The target is the DUF4219 domain-containing protein of Solanum verrucosum.

Target sequence: MASPLNQQRSQSSTRPPLLDGQFYRYWKIRMRDYLMAEDIEVWNVICKGHYVPTMEVKDGEVTRVISKTRQQYSDSDRPLVQKNHKAMKLLKCGLSVNEYDLISSCESAKEIWDLLRITYEGSEAIRKSKLDLFIT

Starting minibinder: SRRLKRALEVVREMVKSVTSGSSSFYDNKDKLKQAREDLKYLIEKGSNTAKAAYRAAERLLELV

The predicted pose of the binder on its target:
């Protein structure tokens, strides 16, 4: 395993790889490796979805769970919310104008990742890997 | 344009449905077909930004 290919993992770039639509599958692998080297929790947010802070609200005897507003975030919420913002930033750095409108309204890095995958990877590969989005 | 924004919203919501395993994806097939036609129209009018969304809509329809 000490081959030239292992140098990719030890040579973390200062710039995320740029998506070329003809070569999405190569970009996907390189971006995953880049994000994992940068911050494994950034990659986890892409895999599992973003953290959404919630709170319980009692209406008489009924308890409902609602999303917090930004003013309601605790000190423990803020770093978890920020992880998604970091993931989205790094993904966007690897995109071109061709993708910006498509992903502009996405609220999570997972949503961006999944949208790009559906767009560029083909339906049969997506069907096959629904339970494991990280197989190339 | 408003047509582009509506079509993008449909595509985004369908991707969320598919990736979450929701069965509601199949209930919205007609909305997705309309979004695809709207995106095709925009491409014919010269929109480059509608091309990625059109490709996504085509892929989503193949999953039905």
């Amino acid at each position: 395993m000490a081959s030239p290919l292992n140098q990719q993992r030890s040579q973390s770039s200062t710039r995320p790889p740029l998506l070329d639509g003809q070569f999405y599958r190569y970009w996907k692998i390189r971006m995953r490796d880049y994000l994992m080297a940068e911050d494994i929790e950034v990659w986890n947010v892409i895999c599992k979805g973003h953290y959404v802070p919630t709170m319980e609200v009692k209406d008489g005897e009924v308890t409902r769970v609602i999303s917090k507003t930004r003013q309601q975030y605790s000190d423990s919420d803020r770093p978890l919310v920020q992880k998604n913002h970091k993931a989205m930033k790094l993904l966007k750095c690897g995109l071109s104008v061709n993708e910006y409108d498509l992903i502009s309204s996405c609220e999570s890095a997972k949503e961006i990742w999944d949208l790009l995958r559906i767009t560029y990877e083909g339906s049969e590969a997506i069907r096959k890997s629904k339970l494991d989005l990280f197989i190339t | 344009s408003r047509r582009l924004k509506r079509a993008l919203e449909v595509v985004r919501e369908m991707v969320k449905s598919v990736t979450s395993g929701s069965s509601s994806f199949y209930d919205n097939k007609d909305k997705l077909k309309q979004a695809r036609e709207d995106l095709k129209y925009l491409i014919e009018k010269g929109s480059n930004t509608a091309k990625a969304a059109y490709r996504a809509a085509e892929r989503l329809l193949e999953l039905v």

Every structure and every effect on binding described here comes from a computational prediction, not from a measurement.

The first variant combines p.Arg55Tyr and p.Arg59Leu in the binder's third helix, and is predicted to be very harmful. In the parent sequence, Arg55 hydrogen-bonds to the backbone of target Thr119 and rests against Tyr120, while Arg59 reaches target Ile118 and Ser123. The variant has no reliable bound structure, so its contacts cannot be read.

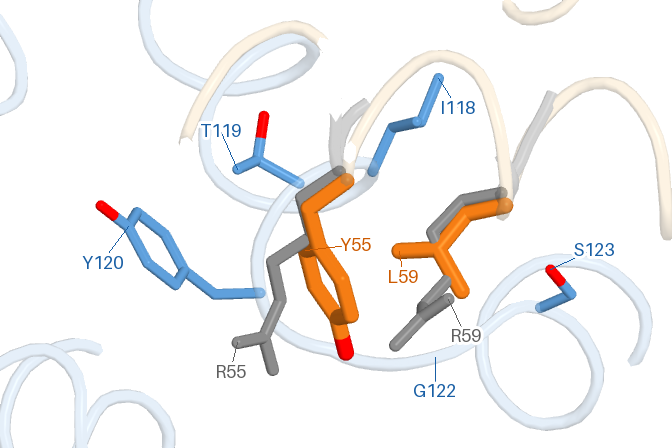
Mutations p.Arg55Tyr and p.Arg59Leu overlaid on the parent's pose near target Ile118, Thr119 and Tyr120, with old side chains gray, new ones orange and target residues blue. Throughout, dashed lines are the polar contacts of just the one model drawn; only those that persist from model to model count as bonds in the text.

Pairing p.Arg55His with p.Ala56Leu is also predicted to be very harmful. Binder Ala56 sits against target Thr119, where leucine may be too bulky. The binder again cannot be placed with confidence, and either mutation could be responsible.

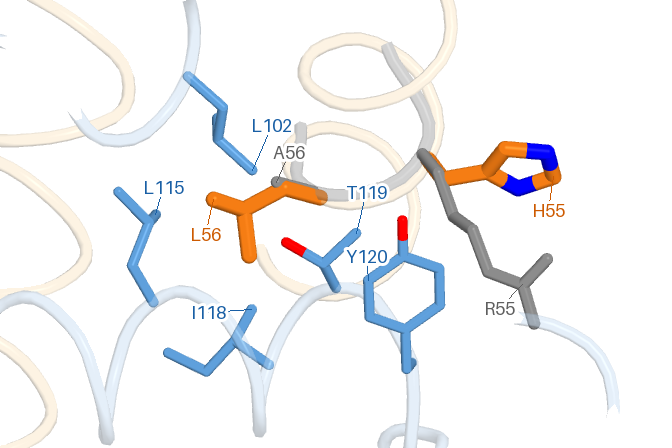
Mutations p.Arg55His and p.Ala56Leu overlaid on the parent's pose near target Leu115, Thr119 and Tyr120.

Together, p.Ala52Asn and p.Glu62Gln are predicted to be harmful. Binder residue 52 trades its contact with target Leu102 for one with Thr119, while Gln62 keeps the hydrogen bond to target Ser123 and adds one to Arg127 through the backbone. A polar amide may be a poor replacement for a methyl group beside leucine, though the two mutations are not tested separately.

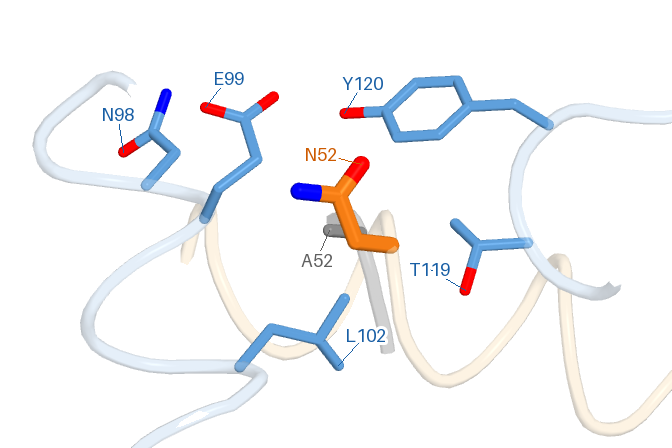
Mutation p.Ala52Asn near target Leu102 and Thr119.

The prediction for p.Ala53Arg with p.Arg55Ile is very harmful. Binder Ala53 only grazes target Leu102, and arginine puts a long, charged chain beside that hydrophobic residue. Isoleucine cannot supply Arg55's side-chain hydrogen bond. No dependable pose emerges to show which matters.

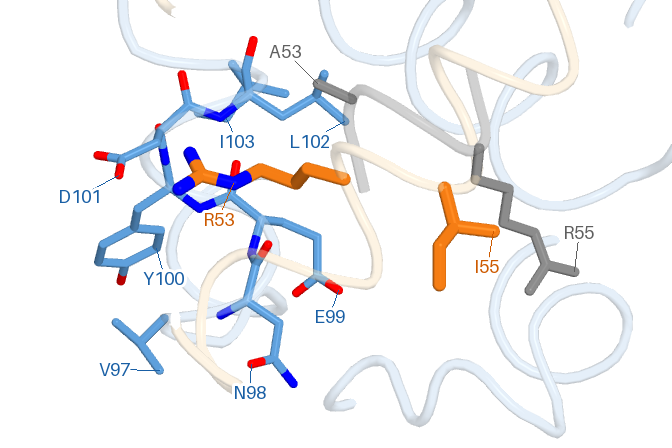
Mutations p.Ala53Arg and p.Arg55Ile overlaid on the parent's pose near target Asn98, Asp101 and Leu102.

A variant carrying p.Val15Pro and p.Ala52Glu is predicted to be strongly harmful. Val15, in the binder's first helix, lies against target Asp114, Leu115 and Ile118. Proline tends to break helices, and glutamate brings a charge next to target Leu102. Both are plausible problems, but the modelled complex is too uncertain to confirm either.

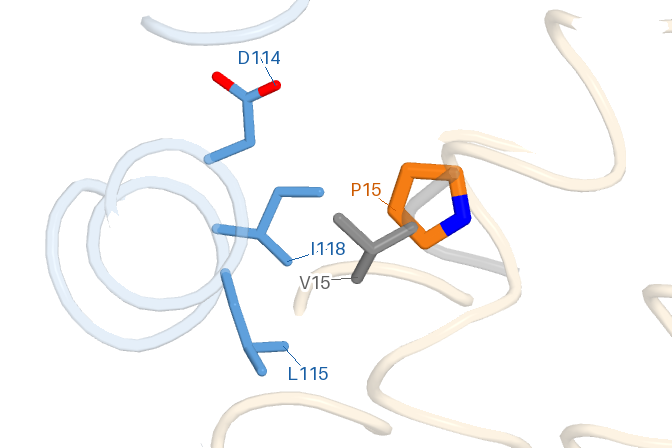
Mutation p.Val15Pro overlaid on the parent's pose near target Asp114, Leu115 and Ile118.

The combination of p.Arg12Ala and p.Arg55Met is predicted to be helpful. Binder Ala12 gives up arginine's hydrogen bond to target Ser105 but still touches Ser105 and Cys106. Met55 keeps a contact with target Thr119, without the backbone hydrogen bond. Elsewhere, binder Lys16 gains a salt bridge to target Glu107, and binder Thr49 loses its hydrogen bond to Asp101. Shedding bulky charged groups may let the helices settle better, although neither mutation can claim the gain alone. This variant becomes the parent sequence.

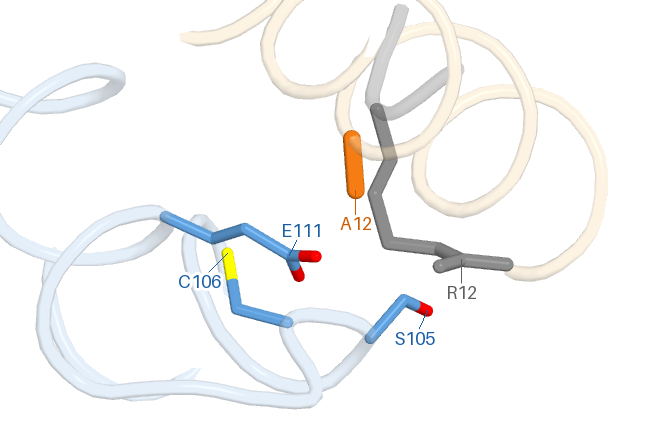
Mutation p.Arg12Ala beside target Ser105, Cys106 and Glu111.

Adding p.Asn48Ser and p.Arg59Val is predicted to be harmless, with no real gain. Binder residue 48 only brushes target Asn98 in either form. Val59 loses arginine's hydrogen bond to the target Thr119 backbone, but keeps Ile118 and Gly122 and reaches Ser123 and Ile126. That packing may offset contacts lost at binder Ala12 and Ala52. The parent sequence stays.

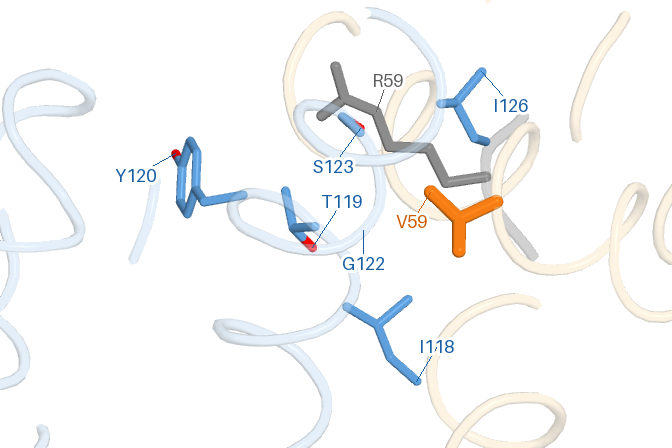
Mutation p.Arg59Val among target Ile118, Gly122, Ser123 and Ile126.

On its own, p.Lys16Tyr is predicted to be very harmful. Tyrosine still lies against target Glu111, but the salt bridge to Glu107 is gone. With acidic neighbors on the target, this binder position appears to need a positive charge.

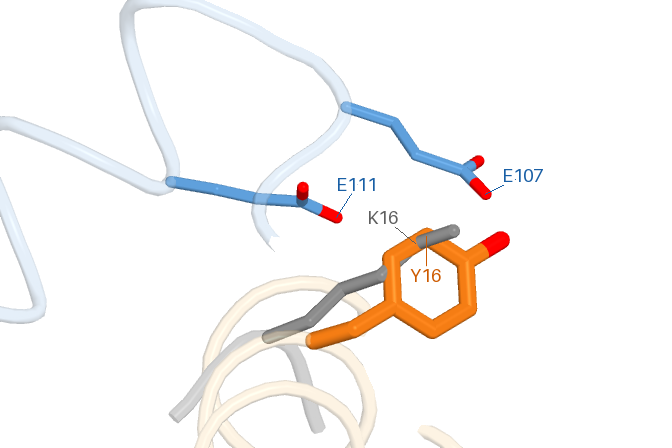
Mutation p.Lys16Tyr facing target Glu107 and Glu111.

The mutation p.Leu8His is predicted to be severely harmful. Binder Leu8 makes a hydrophobic contact with target Leu102. Histidine still touches that residue and adds a hydrogen bond to the Asp101 backbone, while binder Thr49 loses its packing against Asp101. The new bond apparently does not pay for placing a polar ring against leucine.

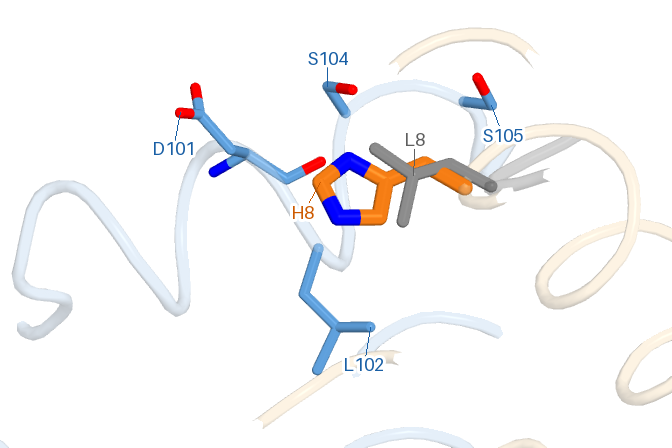
Mutation p.Leu8His beside target Asp101 and Leu102.

At the same position, p.Leu8Asn is likewise predicted to be very harmful. Asparagine also bonds to the target Asp101 backbone, but loses Leu102 altogether. Binder Ala12 leaves target Ser105 and Cys106, and the Lys16 salt bridge breaks. Both polar replacements suggest that hydrophobic packing at position 8 helps seat the first helix.

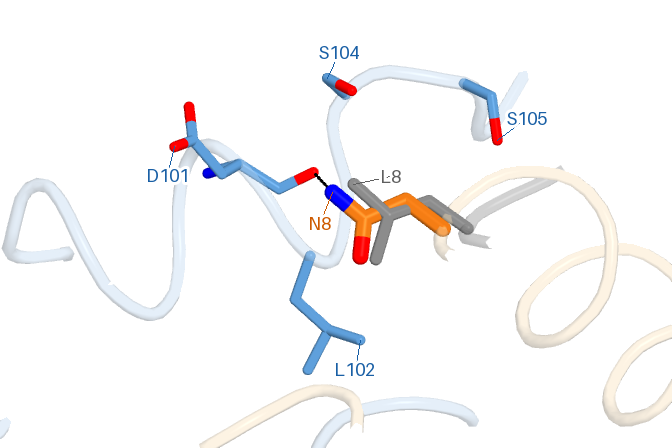
Mutation p.Leu8Asn near target Asp101, Leu102 and Ser105.

Introducing p.Leu60Phe and p.Leu63Phe is predicted to be very harmful. Binder Phe60 keeps target Ile118 and adds Leu115, but Phe63 makes no lasting contact where leucine touched target Ser123 and Arg127. The first helix gains contacts, while binder Ala52 loses target Leu102. The larger rings may shift how the helices sit.

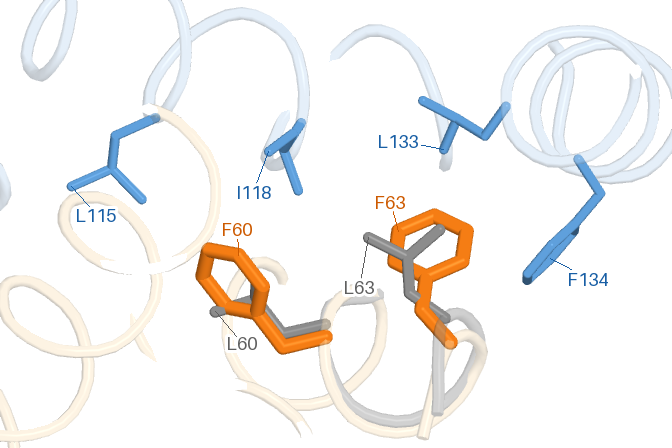
Mutations p.Leu60Phe and p.Leu63Phe with target Leu115, Ile118, Leu133 and Phe134, the parent binder overlaid on the new pose.

Reverting with p.Ala12Arg while adding p.Arg59Lys is predicted to be very harmful. Binder Arg12 regains its hydrogen bond to target Ser105 and forms a salt bridge with Glu111. Lys59 stays against target Ile118 and Gly122 but lacks the bond to the Thr119 backbone, and binder Ala52 loses target Leu102. Since the valine variant lost those same interactions without harm, the contacts do not readily explain so large a drop.

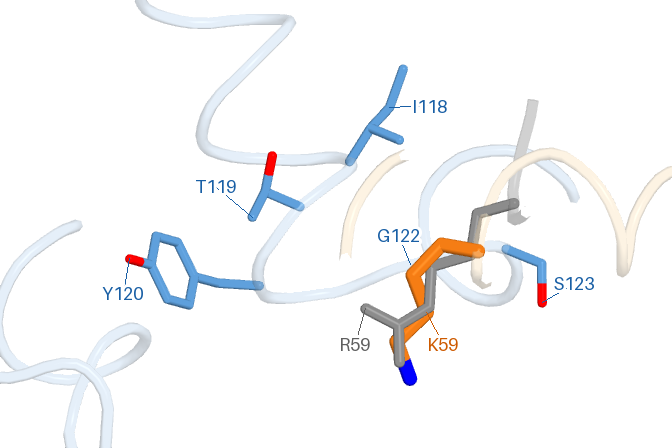
Mutation p.Arg59Lys near target Ile118, Thr119 and Gly122.

The single mutation p.Ala56Thr is predicted to be highly harmful. Threonine hydrogen-bonds to target Thr119, where alanine simply packed, and binder Ala12 loses target Ser105 and Cys106. This spot is probably tight enough that a branched side chain displaces the binder.

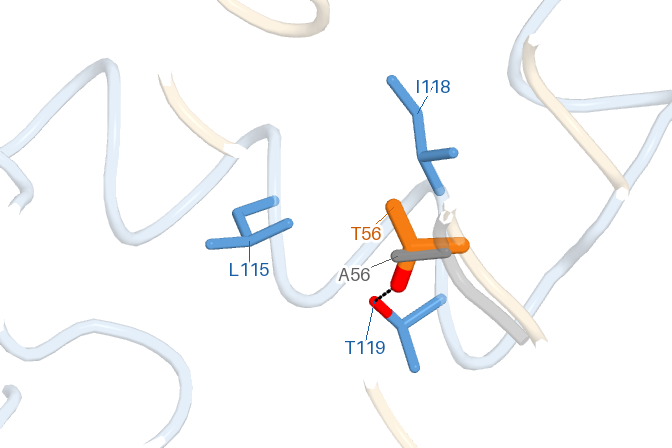
Mutation p.Ala56Thr beside target Leu115, Ile118 and Thr119.

Tested alone, p.Arg59Leu is predicted to be harmful. Leucine touches target Gly122 and Ile126, but loses both Ile118 and the bond to the Thr119 backbone. The binder's first helix also loses its Ala12 contacts and Lys16 salt bridge. Valine kept Ile118, so side-chain shape may matter here as well as polarity.

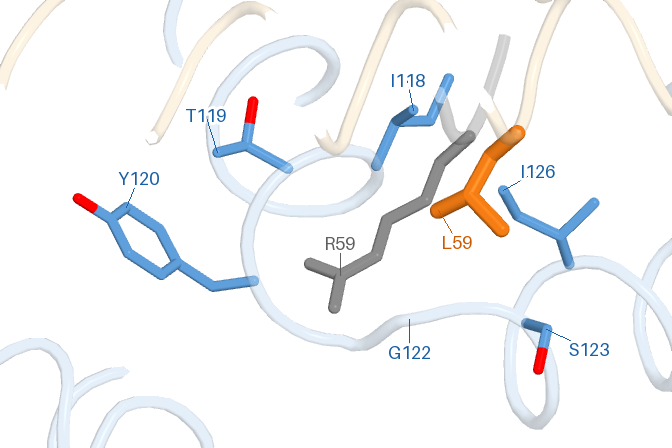
Mutation p.Arg59Leu near target Ile118, Gly122 and Ile126.

Another substitution there, p.Arg59Asn, is predicted to be helpful. Asparagine hydrogen-bonds to the backbone of both target Ile118 and Thr119 while staying against Gly122, and binder Met55 gains contact with target Tyr120. The short amide seems well suited to the backbone groups exposed where this target helix ends. The variant becomes the parent sequence.

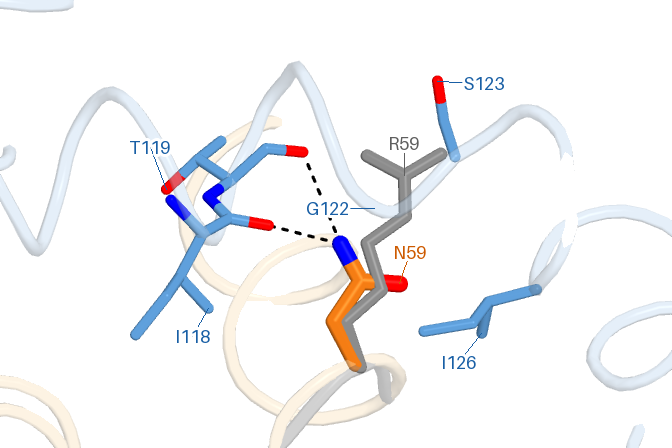
Mutation p.Arg59Asn beside target Ile118, Thr119 and Gly122, the parent binder overlaid on the new pose.

The pair p.Met55Phe and p.Glu58Leu is predicted to be harmful. Binder Met55 lies against target Thr119 and Tyr120, whereas phenylalanine finds no stable contact. Residue 58 has none before or after. Binder Lys16 also loses the salt bridge it now makes with target Glu111, and binder Thr19 its hydrogen bond to Asp114. A rigid ring may fit less well than flexible methionine, though an effect of Leu58 cannot be excluded.

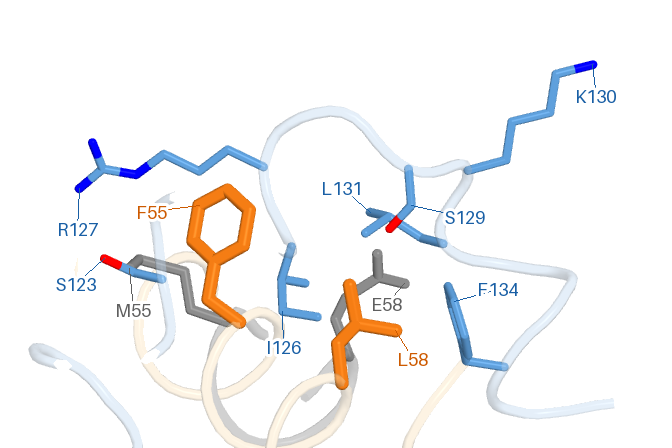
Mutations p.Met55Phe and p.Glu58Leu with target Ser123, Ile126, Arg127 and Lys130.

Combining p.Val15Ala with p.Ala52Leu is predicted to be helpful. Binder Ala15 retains only target Leu115, while Leu52 leaves target Leu102 and spreads across Asn98, Glu99 and Tyr120. Leucine may fill space that alanine left empty, and the smaller residue 15 may ease the fit, but their contributions cannot be separated. Both are carried into the parent sequence.

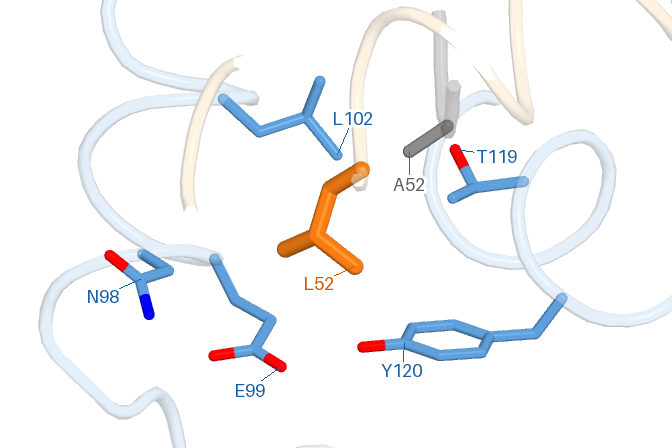
Mutation p.Ala52Leu among target Asn98, Glu99, Leu102 and Tyr120.

With p.Ala7Leu and p.Glu9Arg, the change is predicted to be harmless but no improvement. Binder residue 7 stays off the target, and residue 9 only skims target Ser105 with either charge. Binder Glu62 and Leu63 pick up contacts around target Arg127 without evident benefit, and the parent sequence is kept.

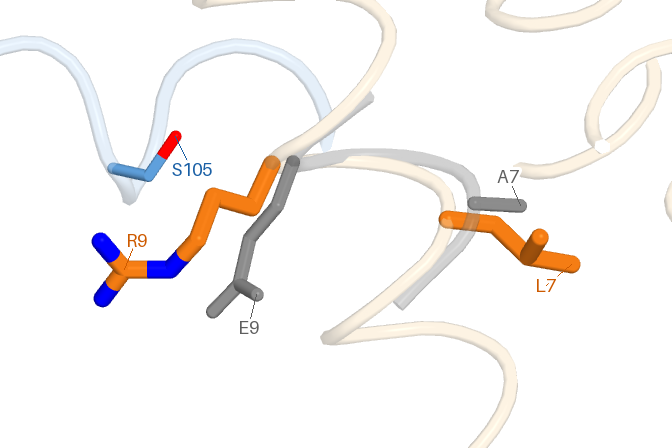
Mutations p.Ala7Leu and p.Glu9Arg with target Ser105.

The best design overall carries p.Arg12Ala, p.Val15Ala, p.Ala52Leu, p.Arg55Met and p.Arg59Asn. It has a confidently modelled interface and is predicted to bind far better than the starting design.

Final sequence: SRRLKRALEVVAEMAKSVTSGSSSFYDNKDKLKQAREDLKYLIEKGSNTAKLAYMAAENLLELV

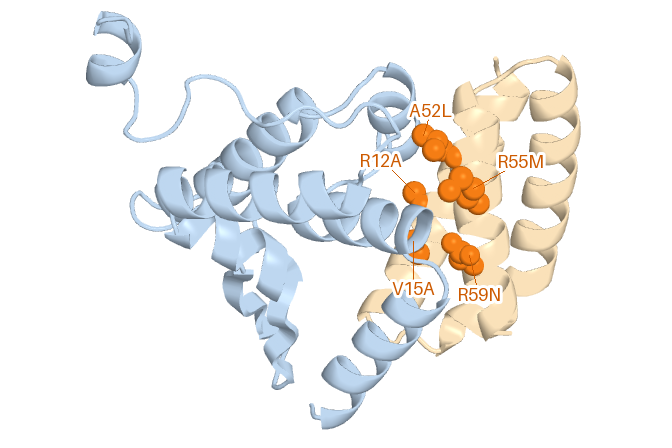
The final complex, with the target pale blue, the binder pale orange and side chains that differ from the start shown as orange spheres.

For this target, the predictions favor two binder helices with close-fitting nonpolar side chains and a few well-placed polar ones. On the first helix, the clearest preferences are hydrophobic Leu8 against target Leu102 and positively charged Lys16 near Glu107 and Glu111. The best design also has small alanines at 12 and 15, each introduced alongside another mutation, and Thr19 against target Asp114.

On the third helix, the predictions favor a small Ala56 against target Thr119 and the short amide of Asn59 at the backbone of Ile118 and Thr119. Leu52 and flexible Met55, also introduced in paired mutations, supply nonpolar packing around target Tyr120. Binder Thr49 bonds to target Asn98, and Leu60 and Leu63 cover Ile118 and Ile126.

The predictions argue against polar residues at binder position 8, losing the charge at 16, extra bulk at 56 and leucine at 59. Variants with rings at 55, 60 and 63, polar residues at 52 or proline at 15 also fare poorly, though only in combinations. An added hydrogen bond is not enough in itself: at positions 8 and 56, it comes with much weaker predicted binding.